Side-chain swaps in a nanobody designed against a BrnT family toxin

A phenylalanine on a helix near the C-terminus marks the site addressed here on the target, a bacterial toxin of the BrnT family. Around it lie other nonpolar helix residues, a strand bearing tryptophan and isoleucine, and the tail of the chain. Nothing here is assayed: all structures and effects on binding are computed predictions.

Target sequence: MVYTKNKSFSFEWDNLKSEKNLKKHGVSFELAMTVFDDPWAWITTDEKHSTVTEVREWIVGLSDNGVLVVVFTKRLHGKVYRIISARAASRRERRIYEDFKKLSF

Starting nanobody (VHH) sequence: EVKLVESGGGLVQPGGSLRLSCAASGFTYDFNLAGWYRQTPGKQRDLVADINILDGIRYGDSVKGRFTISRDNTKNTVYLQMNSLKPEDTAVYYCARLDVIDGEPVAYWGQGTQVTVSS

A model of the two together, with the target as the first chain:
């Protein structure tokens, strides 16, 4: 298999939020970025925490260290992905991830 | 009602080209994975190519370098450009979309379009 990574976007985050996230969840935003290289990651809209001016999404995918759930929003017409939070996936979320991967063949 | 409609199949000589289209209607959200799979009678479906929501692309080994997947979000359509076609490419080609809905992975399939590569 040959994978082609999309190179048209970059990442940003608030450094204070990154520090708080690492203390609370044990996940750095540097690790969270690596989820976006997973060809089997899946994304859904976080309807509960989205606003008309900021659509929040979450991606579930394999990082360099385990499956994570990363909350992000797009800026600059998709040229910038802003990471808001990241945590390890639950057992249920890992099961969903593995089942999605099996459907993709 | 969600619906996938394939087009562009047909009969072509070896070395020829075809472009398949998969138009989607009734979806209210972007797909997580979309692509093309092919099947000959009595065999399992094989991956031809897929593209994910982040524009990551995979190709099956037998088509790499000859086929190109792309999408046009304004037309809600995924394309497969097939060049240098061989008799071994003869199959029914299915468009598929994969998503996660209410915590459950779901696949949607088109009805298929026949591609026949023959002298």
């Amino acid at each position: 298999m040959v994978y082609t990574k999309n190179k048209s976007f970059s990442f940003e985050w608030d450094n204070l939020k990154s520090e708080k996230n690492l203390k609370k969840h044990g996940v750095s935003f540097e690790l969270a970025m690596t989820v976006f290289d997973d060809p089997w990651a899946w994304i859904t809209t976080d309807e509960k925490h989205s606003t008309v001016t900021e659509v929040r999404e979450w991606i579930v995918g394999l990082s360099d260290n385990g499956v994570l759930v990363v909350v992000f929003t797009k800026r600059l017409h998709g040229k910038v992905y802003r990471i808001i939070s990241a945590r390890a996936a639950s057992r249920r979320e890992r099961r969903i991830y593995e089942d999605f991967k099996k459907l993709s063949f | 009602e969600v619906k996938l409609v394939e087009s562009g199949g047909g009969l072509v000589q070896p070395g020829g080209s075809l472009r398949l289209s998969c138009a989607a209607s009734g979806f209210t959200y972007d797909f997580n994975l979309a692509g093309w799979y092919r099947q000959t009678p009595g065999k399992q479906r094989d991956l031809v190519a897929d593209i994910n929501i982040l524009d990551g692309i995979r190709y099956g080994d037998s088509v790499k370098g000859r086929f190109t997947i792309s999408r046009d979000n304004t037309k809600n359509t995924v394309y497969l450009q097939m060049n240098s076609l061989k008799p071994e490419d003869t199959a029914v080609y299915y468009c598929a979309r994969l998503d996660v809905i209410d915590g459950e992975p779901v696949a949607y399939w088109g009805q298929g379009t026949q591609v026949t590569v023959s002298s």

Residues are numbered sequentially along each chain, not by an antibody scheme. In the starting complex, binder Leu98, Val100 and Pro105 of CDR3 gather around that phenylalanine, target Phe100. Binder Asn32 in CDR1 also meets it and hydrogen-bonds to the backbone of target Ile43. In CDR2, Asn52 bonds to the backbone of target Pro39, while Ile53 and Leu54 rest against target Ile43. Framework residues reach both ends of the target chain. Each round is compared with the parent, the best design up to that point.

Round 1. Introduced into the binder, N52K/I53M gives a predicted affinity that is severely compromised. In the parent, these CDR2 residues supply the hydrogen bond to target Pro39 and a nonpolar contact with target Ile43. The variant cannot be placed reliably on the target, so its contacts are unknown. A long, charged lysine may be unable to reproduce the short reach of asparagine to the backbone, but the two swaps are not separated here.

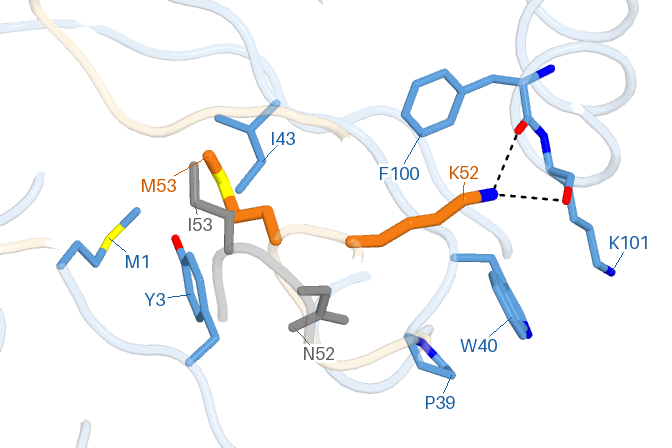
N52K/I53M, with old side chains in gray, new ones in orange and target residues, including Pro39, Trp40 and Ile43, in blue. Throughout, dashed lines are the polar contacts of just the one model drawn; the text follows the consensus of the predictions, so the two can differ.

Round 2. It seems from the model that the V100I variant binds the target less strongly than the parent. Val100 in CDR3 lies against target Trp42, Ile96 and Phe100, whereas isoleucine keeps the aromatic partners and loses Ile96. Both side chains are nonpolar and branched, which suggests a matter of fit, with little room for an extra carbon between strand and helix.

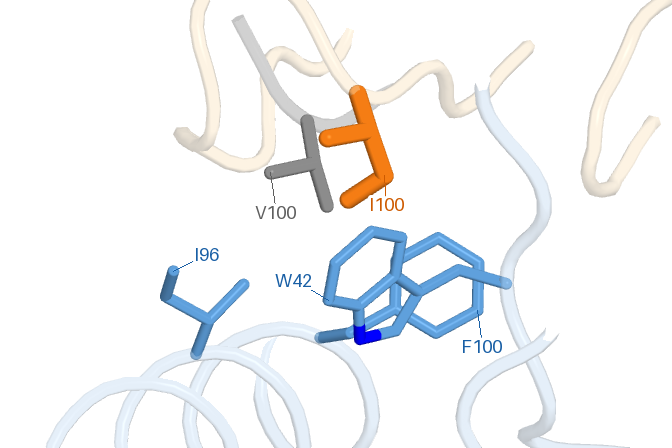
V100I with target Trp42, Ile96 and Phe100.

Round 3. Consider L54W, which leaves predicted binding essentially unchanged. Leu54 in CDR2 contacts target Phe36, Ile43 and Tyr81. Tryptophan gives up Tyr81, extends to target Lys7, Phe9 and Ile59, and hydrogen-bonds to the backbone of target Asp38. Elsewhere, binder Asp50 and Asn52 engage target Tyr3, and binder Tyr37 loses its bond to target Ser104. The patch apparently accepts a larger ring without net benefit, and leucine is retained.

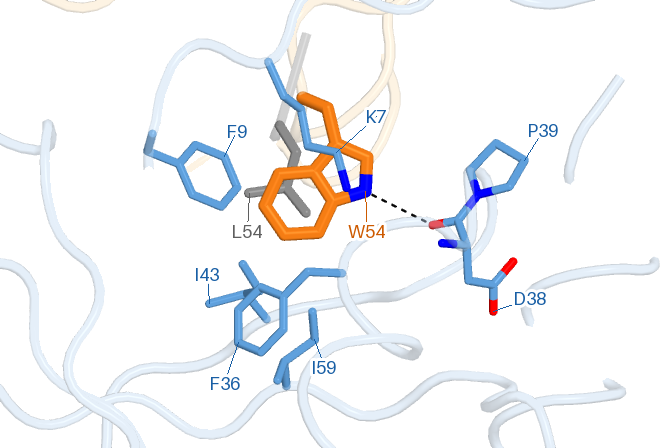
L54W among target Lys7, Phe9, Phe36, Asp38, Ile43 and Ile59.

Round 4. If the binder acquires L98V, the complex is expected to be less stable. Leu98 in CDR3 spans target Phe100, Leu103 and Ser104, where the helix gives way to the tail. Valine touches target Phe100 and Phe105 instead, and binder Val100 loses its contact with target Phe100 as binder Leu33 gains one. A shorter side chain that branches near the backbone probably covers the end of the helix less well.

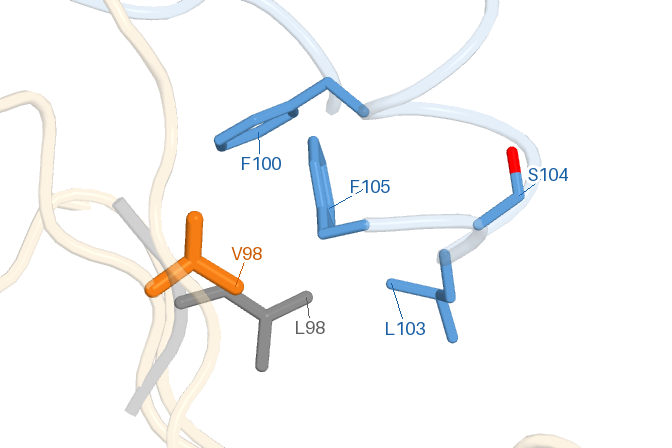
L98V with target Phe100, Leu103, Ser104 and Phe105.

Round 5. As a result of I57T/Y59R, computed affinity is neither appreciably gained nor lost. Position 57 in CDR2 pairs with target Thr4 through backbone atoms, and threonine preserves that bond. Binder position 59 only grazes the target's N-terminus, as either tyrosine or arginine. Neither side chain is much engaged, which may explain the tolerance. The starting design remains the parent.

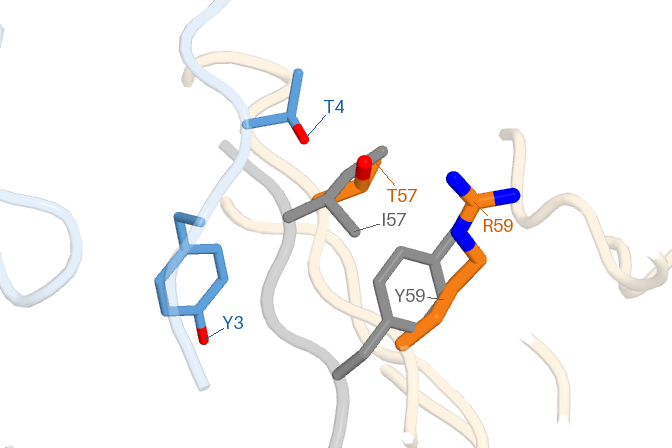
I57T/Y59R with target Tyr3 and Thr4.

Round 6. Introduced together, N32Q/V106L give an improved predicted affinity. Gln32 in CDR1 keeps the hydrogen bond to the backbone of target Ile43 and the contacts with target Trp42 and Phe100, although it no longer packs against Ile43. Leu106 in CDR3, like the valine before it, only brushes target Leu103. Binder Leu33 and Asp50 pick up target Tyr3, while some contacts with target Tyr81, Leu103 and Ser104 lapse. These exchanges do not clearly explain the gain, and neither swap can be credited alone. Both are carried forward in the new parent.

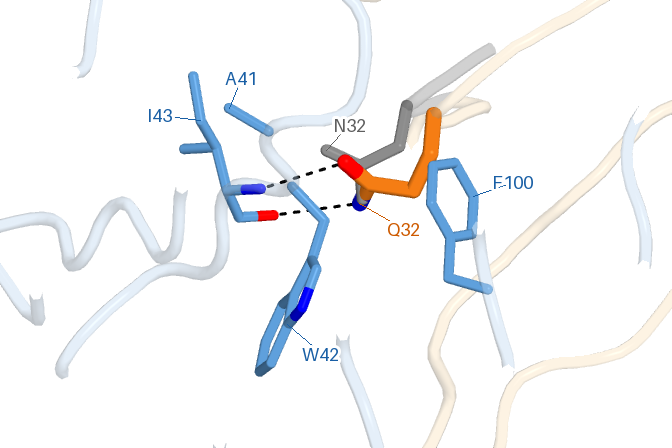
N32Q with target Ala41, Trp42, Ile43 and Phe100.

Round 7. The Q32Y variant appears, in the prediction, to bind far less strongly than the parent. Glutamine offers an amide to the backbone of target Ile43 while lying against target Trp42 and Phe100. With tyrosine, no dependable arrangement of the complex emerges. A plausible reading is that this space suits a slim amide, whether asparagine or glutamine, and cannot house a rigid ring while preserving the backbone bond.

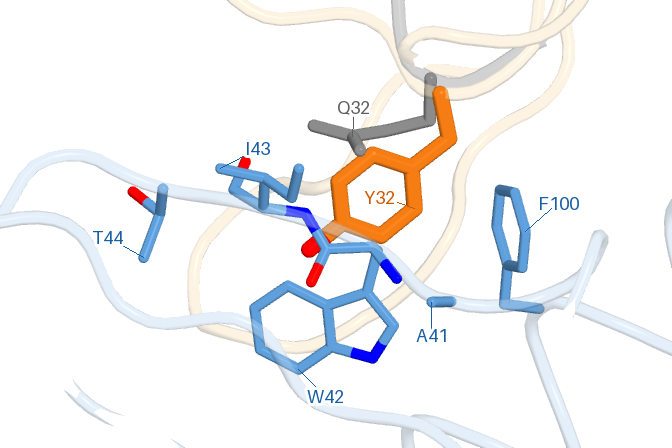
Q32Y laid onto the parent's pose, with target Trp42, Ile43, Thr44 and Phe100.

Round 8. Consider next G103M/L106F, a pair that makes little difference to modelled binding. Gly103 in CDR3 scarcely reaches target Arg92 and Ile96, whereas methionine settles against target Trp42 and Ile96. Binder Phe106 stays at the fringe of target Leu103. Other binder residues gain contacts with target Leu103 and Ser104 but lose those with target Tyr3, so the changes may offset one another. Neither swap is kept.

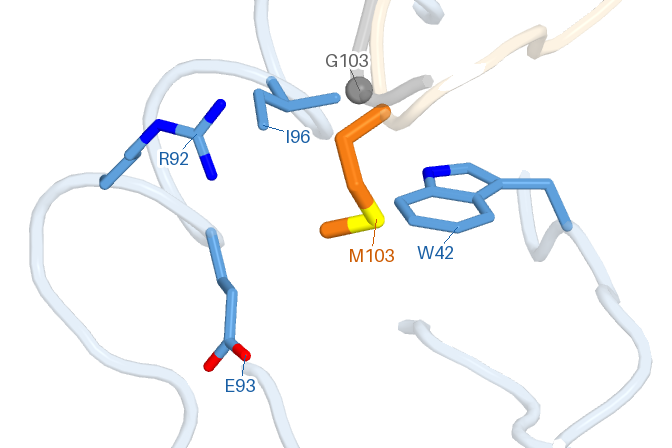
G103M with target Trp42, Arg92, Glu93 and Ile96.

Round 9. Assuming the binder acquires R58V/G103L, the complex is predicted to be about as stable as before. In the parent, Arg58 of CDR2 lies along target Met1 and Tyr3 and hydrogen-bonds to Tyr3 and the backbone of target Phe105. Valine replaces all this with a contact to target Pro39, the new CDR3 leucine meets target Ile96, and the binder shifts on the site. The arginine's bonds thus seem replaceable, at least in this pairing. The parent is unchanged.

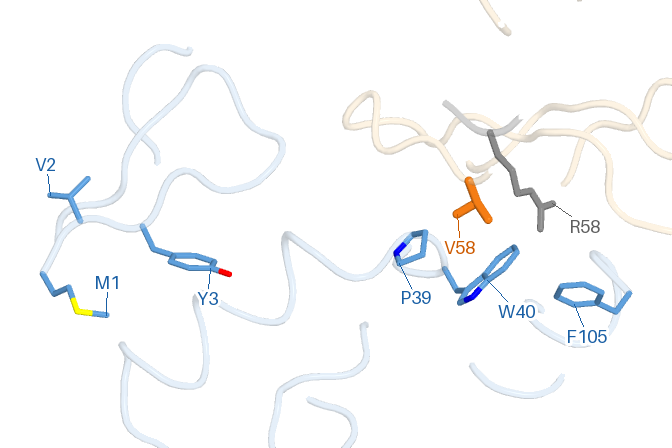
R58V with target Met1, Tyr3, Pro39, Trp40 and Phe105.

Round 10. As a result of N52Y/D102Q, much of the predicted affinity is lost. The bond from binder Asn52 to target Pro39 disappears as the binder shifts. Tyrosine instead lies against target Trp40 and Phe100 and bonds to the backbone of target Phe100 and Lys101. CDR3 position 102 remains peripheral, moving from near target Arg92 to near Thr44 and Glu47. The new hydrogen bonds apparently fail to make up for the disturbed arrangement, though the share of each swap is unresolved.

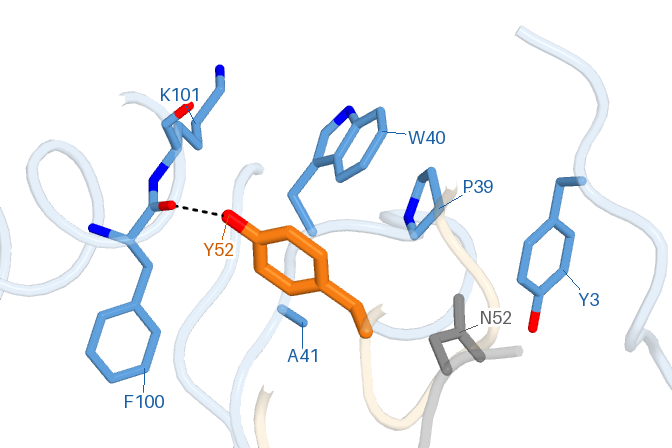
N52Y with target Pro39, Trp40, Phe100 and Lys101.

Round 11. Placed in the binder, L54N gives a computed affinity that is greatly reduced. The parent's Leu54 rests on target Phe36 and Ile43, and the variant has no trustworthy placement. Asparagine is close to leucine in size but polar, and burying an amide without partners is costly. Since tryptophan is tolerated here in round 3, nonpolar character probably matters more than exact size.

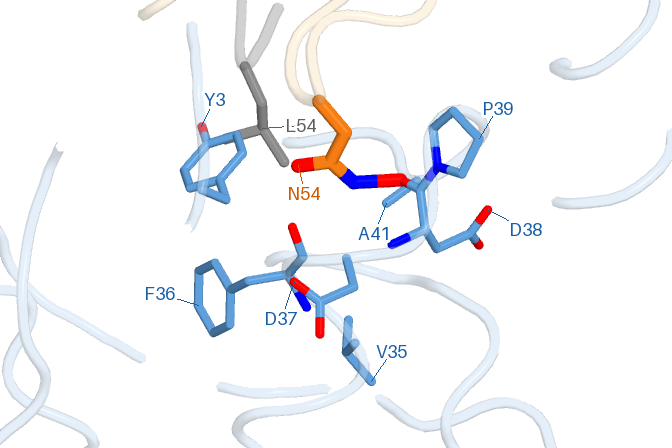
L54N with target Val35, Phe36, Asp38 and Pro39.

Round 12. It seems from the model that the L98F variant binds more strongly than the parent. Phenylalanine in CDR3 has the same target partners as leucine: Phe100, Leu103 and Ser104. Binder Leu54 regains target Tyr81, binder Arg58 and Ala107 meet target Pro39 and Leu103 respectively, and binder Leu33 and Asp50 release target Tyr3. The broad, flat ring likely fills the space beside target Phe100 more completely. L98F joins N32Q/V106L in the new parent.

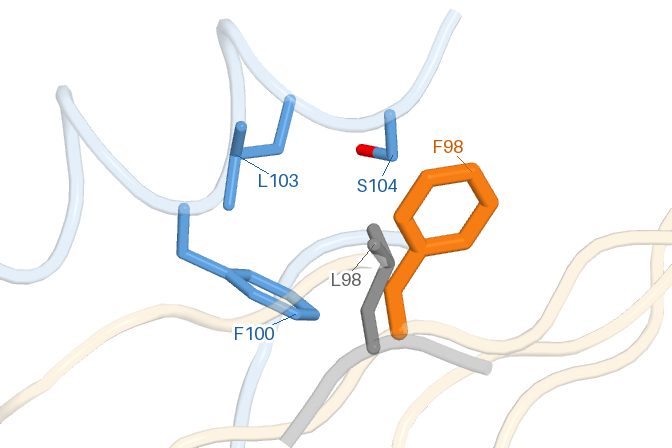
L98F with target Phe100, Leu103 and Ser104.

Round 13. Consider Q32D/F98L, which greatly impairs predicted binding. The binder adopts a different pose, in which Asp32 has no stable partner and the former bond to target Ile43 is gone. The restored Leu98 touches target Asp99 and Leu103, having left target Phe100. The reversal undoes the preceding gain, and aspartate may add a penalty of its own, since its charged side chain cannot donate a hydrogen bond as an amide does and is poorly suited to burial among aromatic rings.

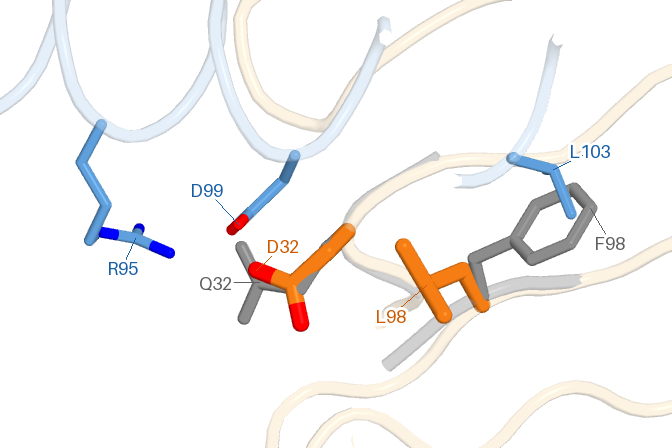
Q32D/F98L, with the old binder laid onto the new pose beside target Arg95, Asp99 and Leu103.

Round 14. Should the binder acquire G103L/P105G, the complex is expected to be far less stable. Pro105 in CDR3 lies across target Ile96, Asp99, Phe100 and Leu103, whereas glycine merely skims Leu103. The new binder leucine does reach target Trp42 and Ile96. Removing proline takes away both contact surface and loop rigidity. That is the likelier cause, given that G103L is tolerated in round 9, although neither swap is tested alone.

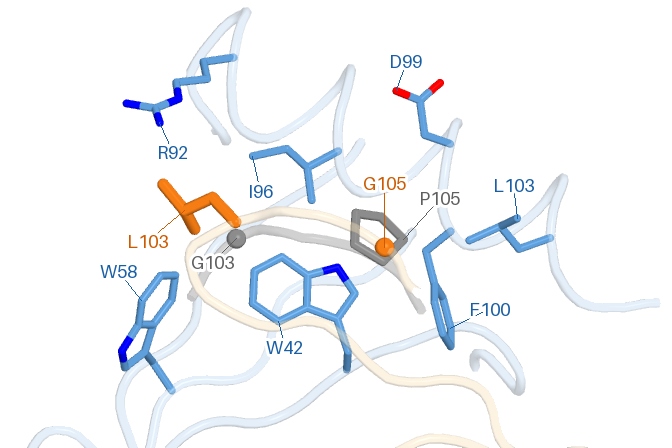
G103L/P105G with target Trp42, Ile96, Asp99, Phe100 and Leu103.

Round 15. As a result of N52H/F98G, modelled affinity falls steeply. The swaps replace both the CDR2 amide that bonds to target Pro39 and the CDR3 ring that covers target Phe100, Leu103 and Ser104. No credible complex is obtained. Histidine is bulkier than asparagine and glycine offers no side chain at all, so either change could be responsible.

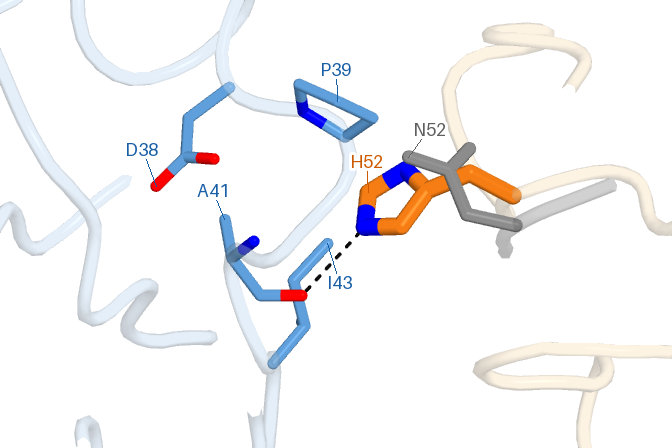
N52H with target Asp38, Pro39, Ala41 and Ile43.

Round 16. Introduced into the parent, F98I gives a predicted affinity that is heavily compromised. Isoleucine still meets target Phe100 and Leu103 but trades Ser104 for Phe105. Binder Arg45, Leu54 and Arg58 lose their packing with target Phe105, Tyr81 and Pro39 respectively, while binder Leu33 and Asp50 find new partners. As with valine in round 4, a side chain branched near the backbone seems to seat poorly at the end of the helix.

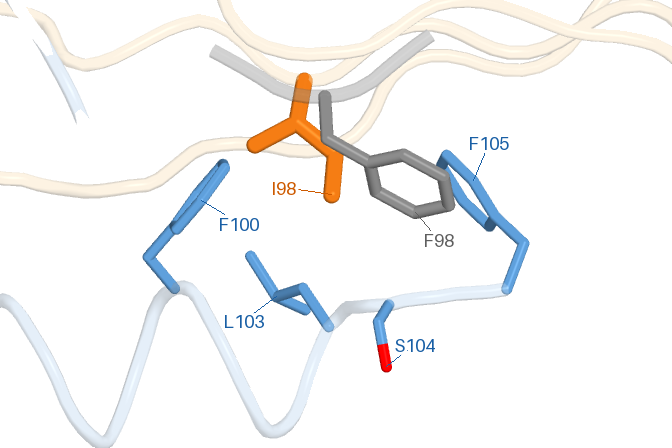
F98I with target Phe100, Leu103, Ser104 and Phe105.

Round 17. The F98Y variant is predicted to bind far less strongly than the parent. Tyrosine touches the same target residues as phenylalanine, so its own contacts do not explain the drop. Elsewhere, however, target Phe105 loses its packing with framework Tyr37 and Arg45 and its backbone bond to binder Arg58. The added hydroxyl may be buried without a partner, or may displace the target's tail.

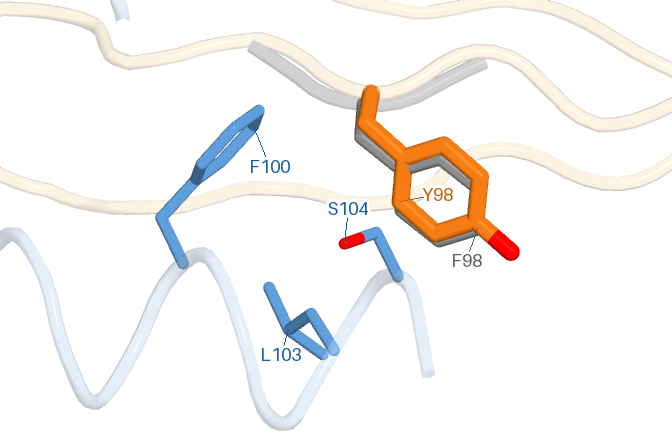
F98Y with target Phe100, Leu103 and Ser104.

Round 18. Consider N52I, which severely weakens computed binding. Isoleucine has no side-chain group able to bond to the backbone of target Pro39, and the variant finds no reliable position on the target. Because this CDR2 swap is made alone, it supports the inference that losing Asn52 also contributes to the declines in rounds 1, 10 and 15.

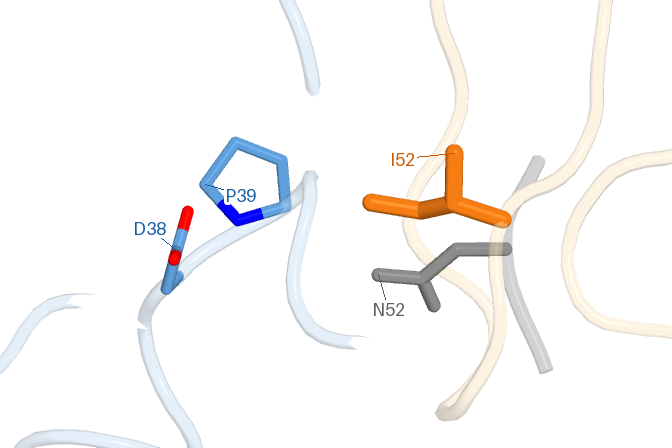
N52I with target Asp38 and Pro39.

The best design overall is the parent established in round 12, carrying N32Q/L98F/V106L. It is predicted to bind far better than the starting nanobody, and its interface is modelled with confidence.

Final sequence: EVKLVESGGGLVQPGGSLRLSCAASGFTYDFQLAGWYRQTPGKQRDLVADINILDGIRYGDSVKGRFTISRDNTKNTVYLQMNSLKPEDTAVYYCARFDVIDGEPLAYWGQGTQVTVSS

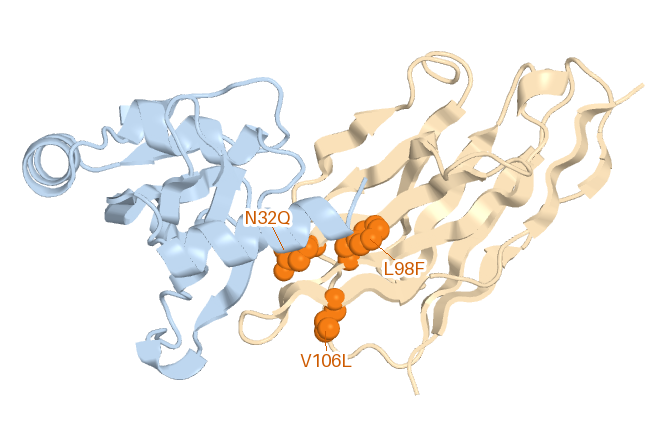
The whole final complex, with the target in pale blue, the binder in pale orange and the N32Q/L98F/V106L side chains as orange spheres.

The predictions favor a binder that covers the helix around target Phe100 with closely fitted nonpolar side chains. At binder position 98, phenylalanine does best and leucine is serviceable. Valine is preferred to isoleucine at binder position 100, and Pro105 appears worth keeping against the helix. Framework Tyr37, Arg45 and Trp109 extend this surface by contacting the target's terminal Phe105.

They also favor amides that bond to the target backbone: binder Asn52 to target Pro39, and binder Gln32, or the original asparagine, to target Ile43. Binder position 54 calls for a hydrophobic residue, leucine or tryptophan, against target Phe36 and Ile43. Binder positions 57, 58, 59, 103 and 106 are more permissive in the combinations tried, and added contacts there do not by themselves raise predicted affinity. The changes to avoid are replacement of Asn52, a ring or probably a negative charge at 32, a small polar residue at 54, and a β-branched or hydroxyl-bearing side chain at 98.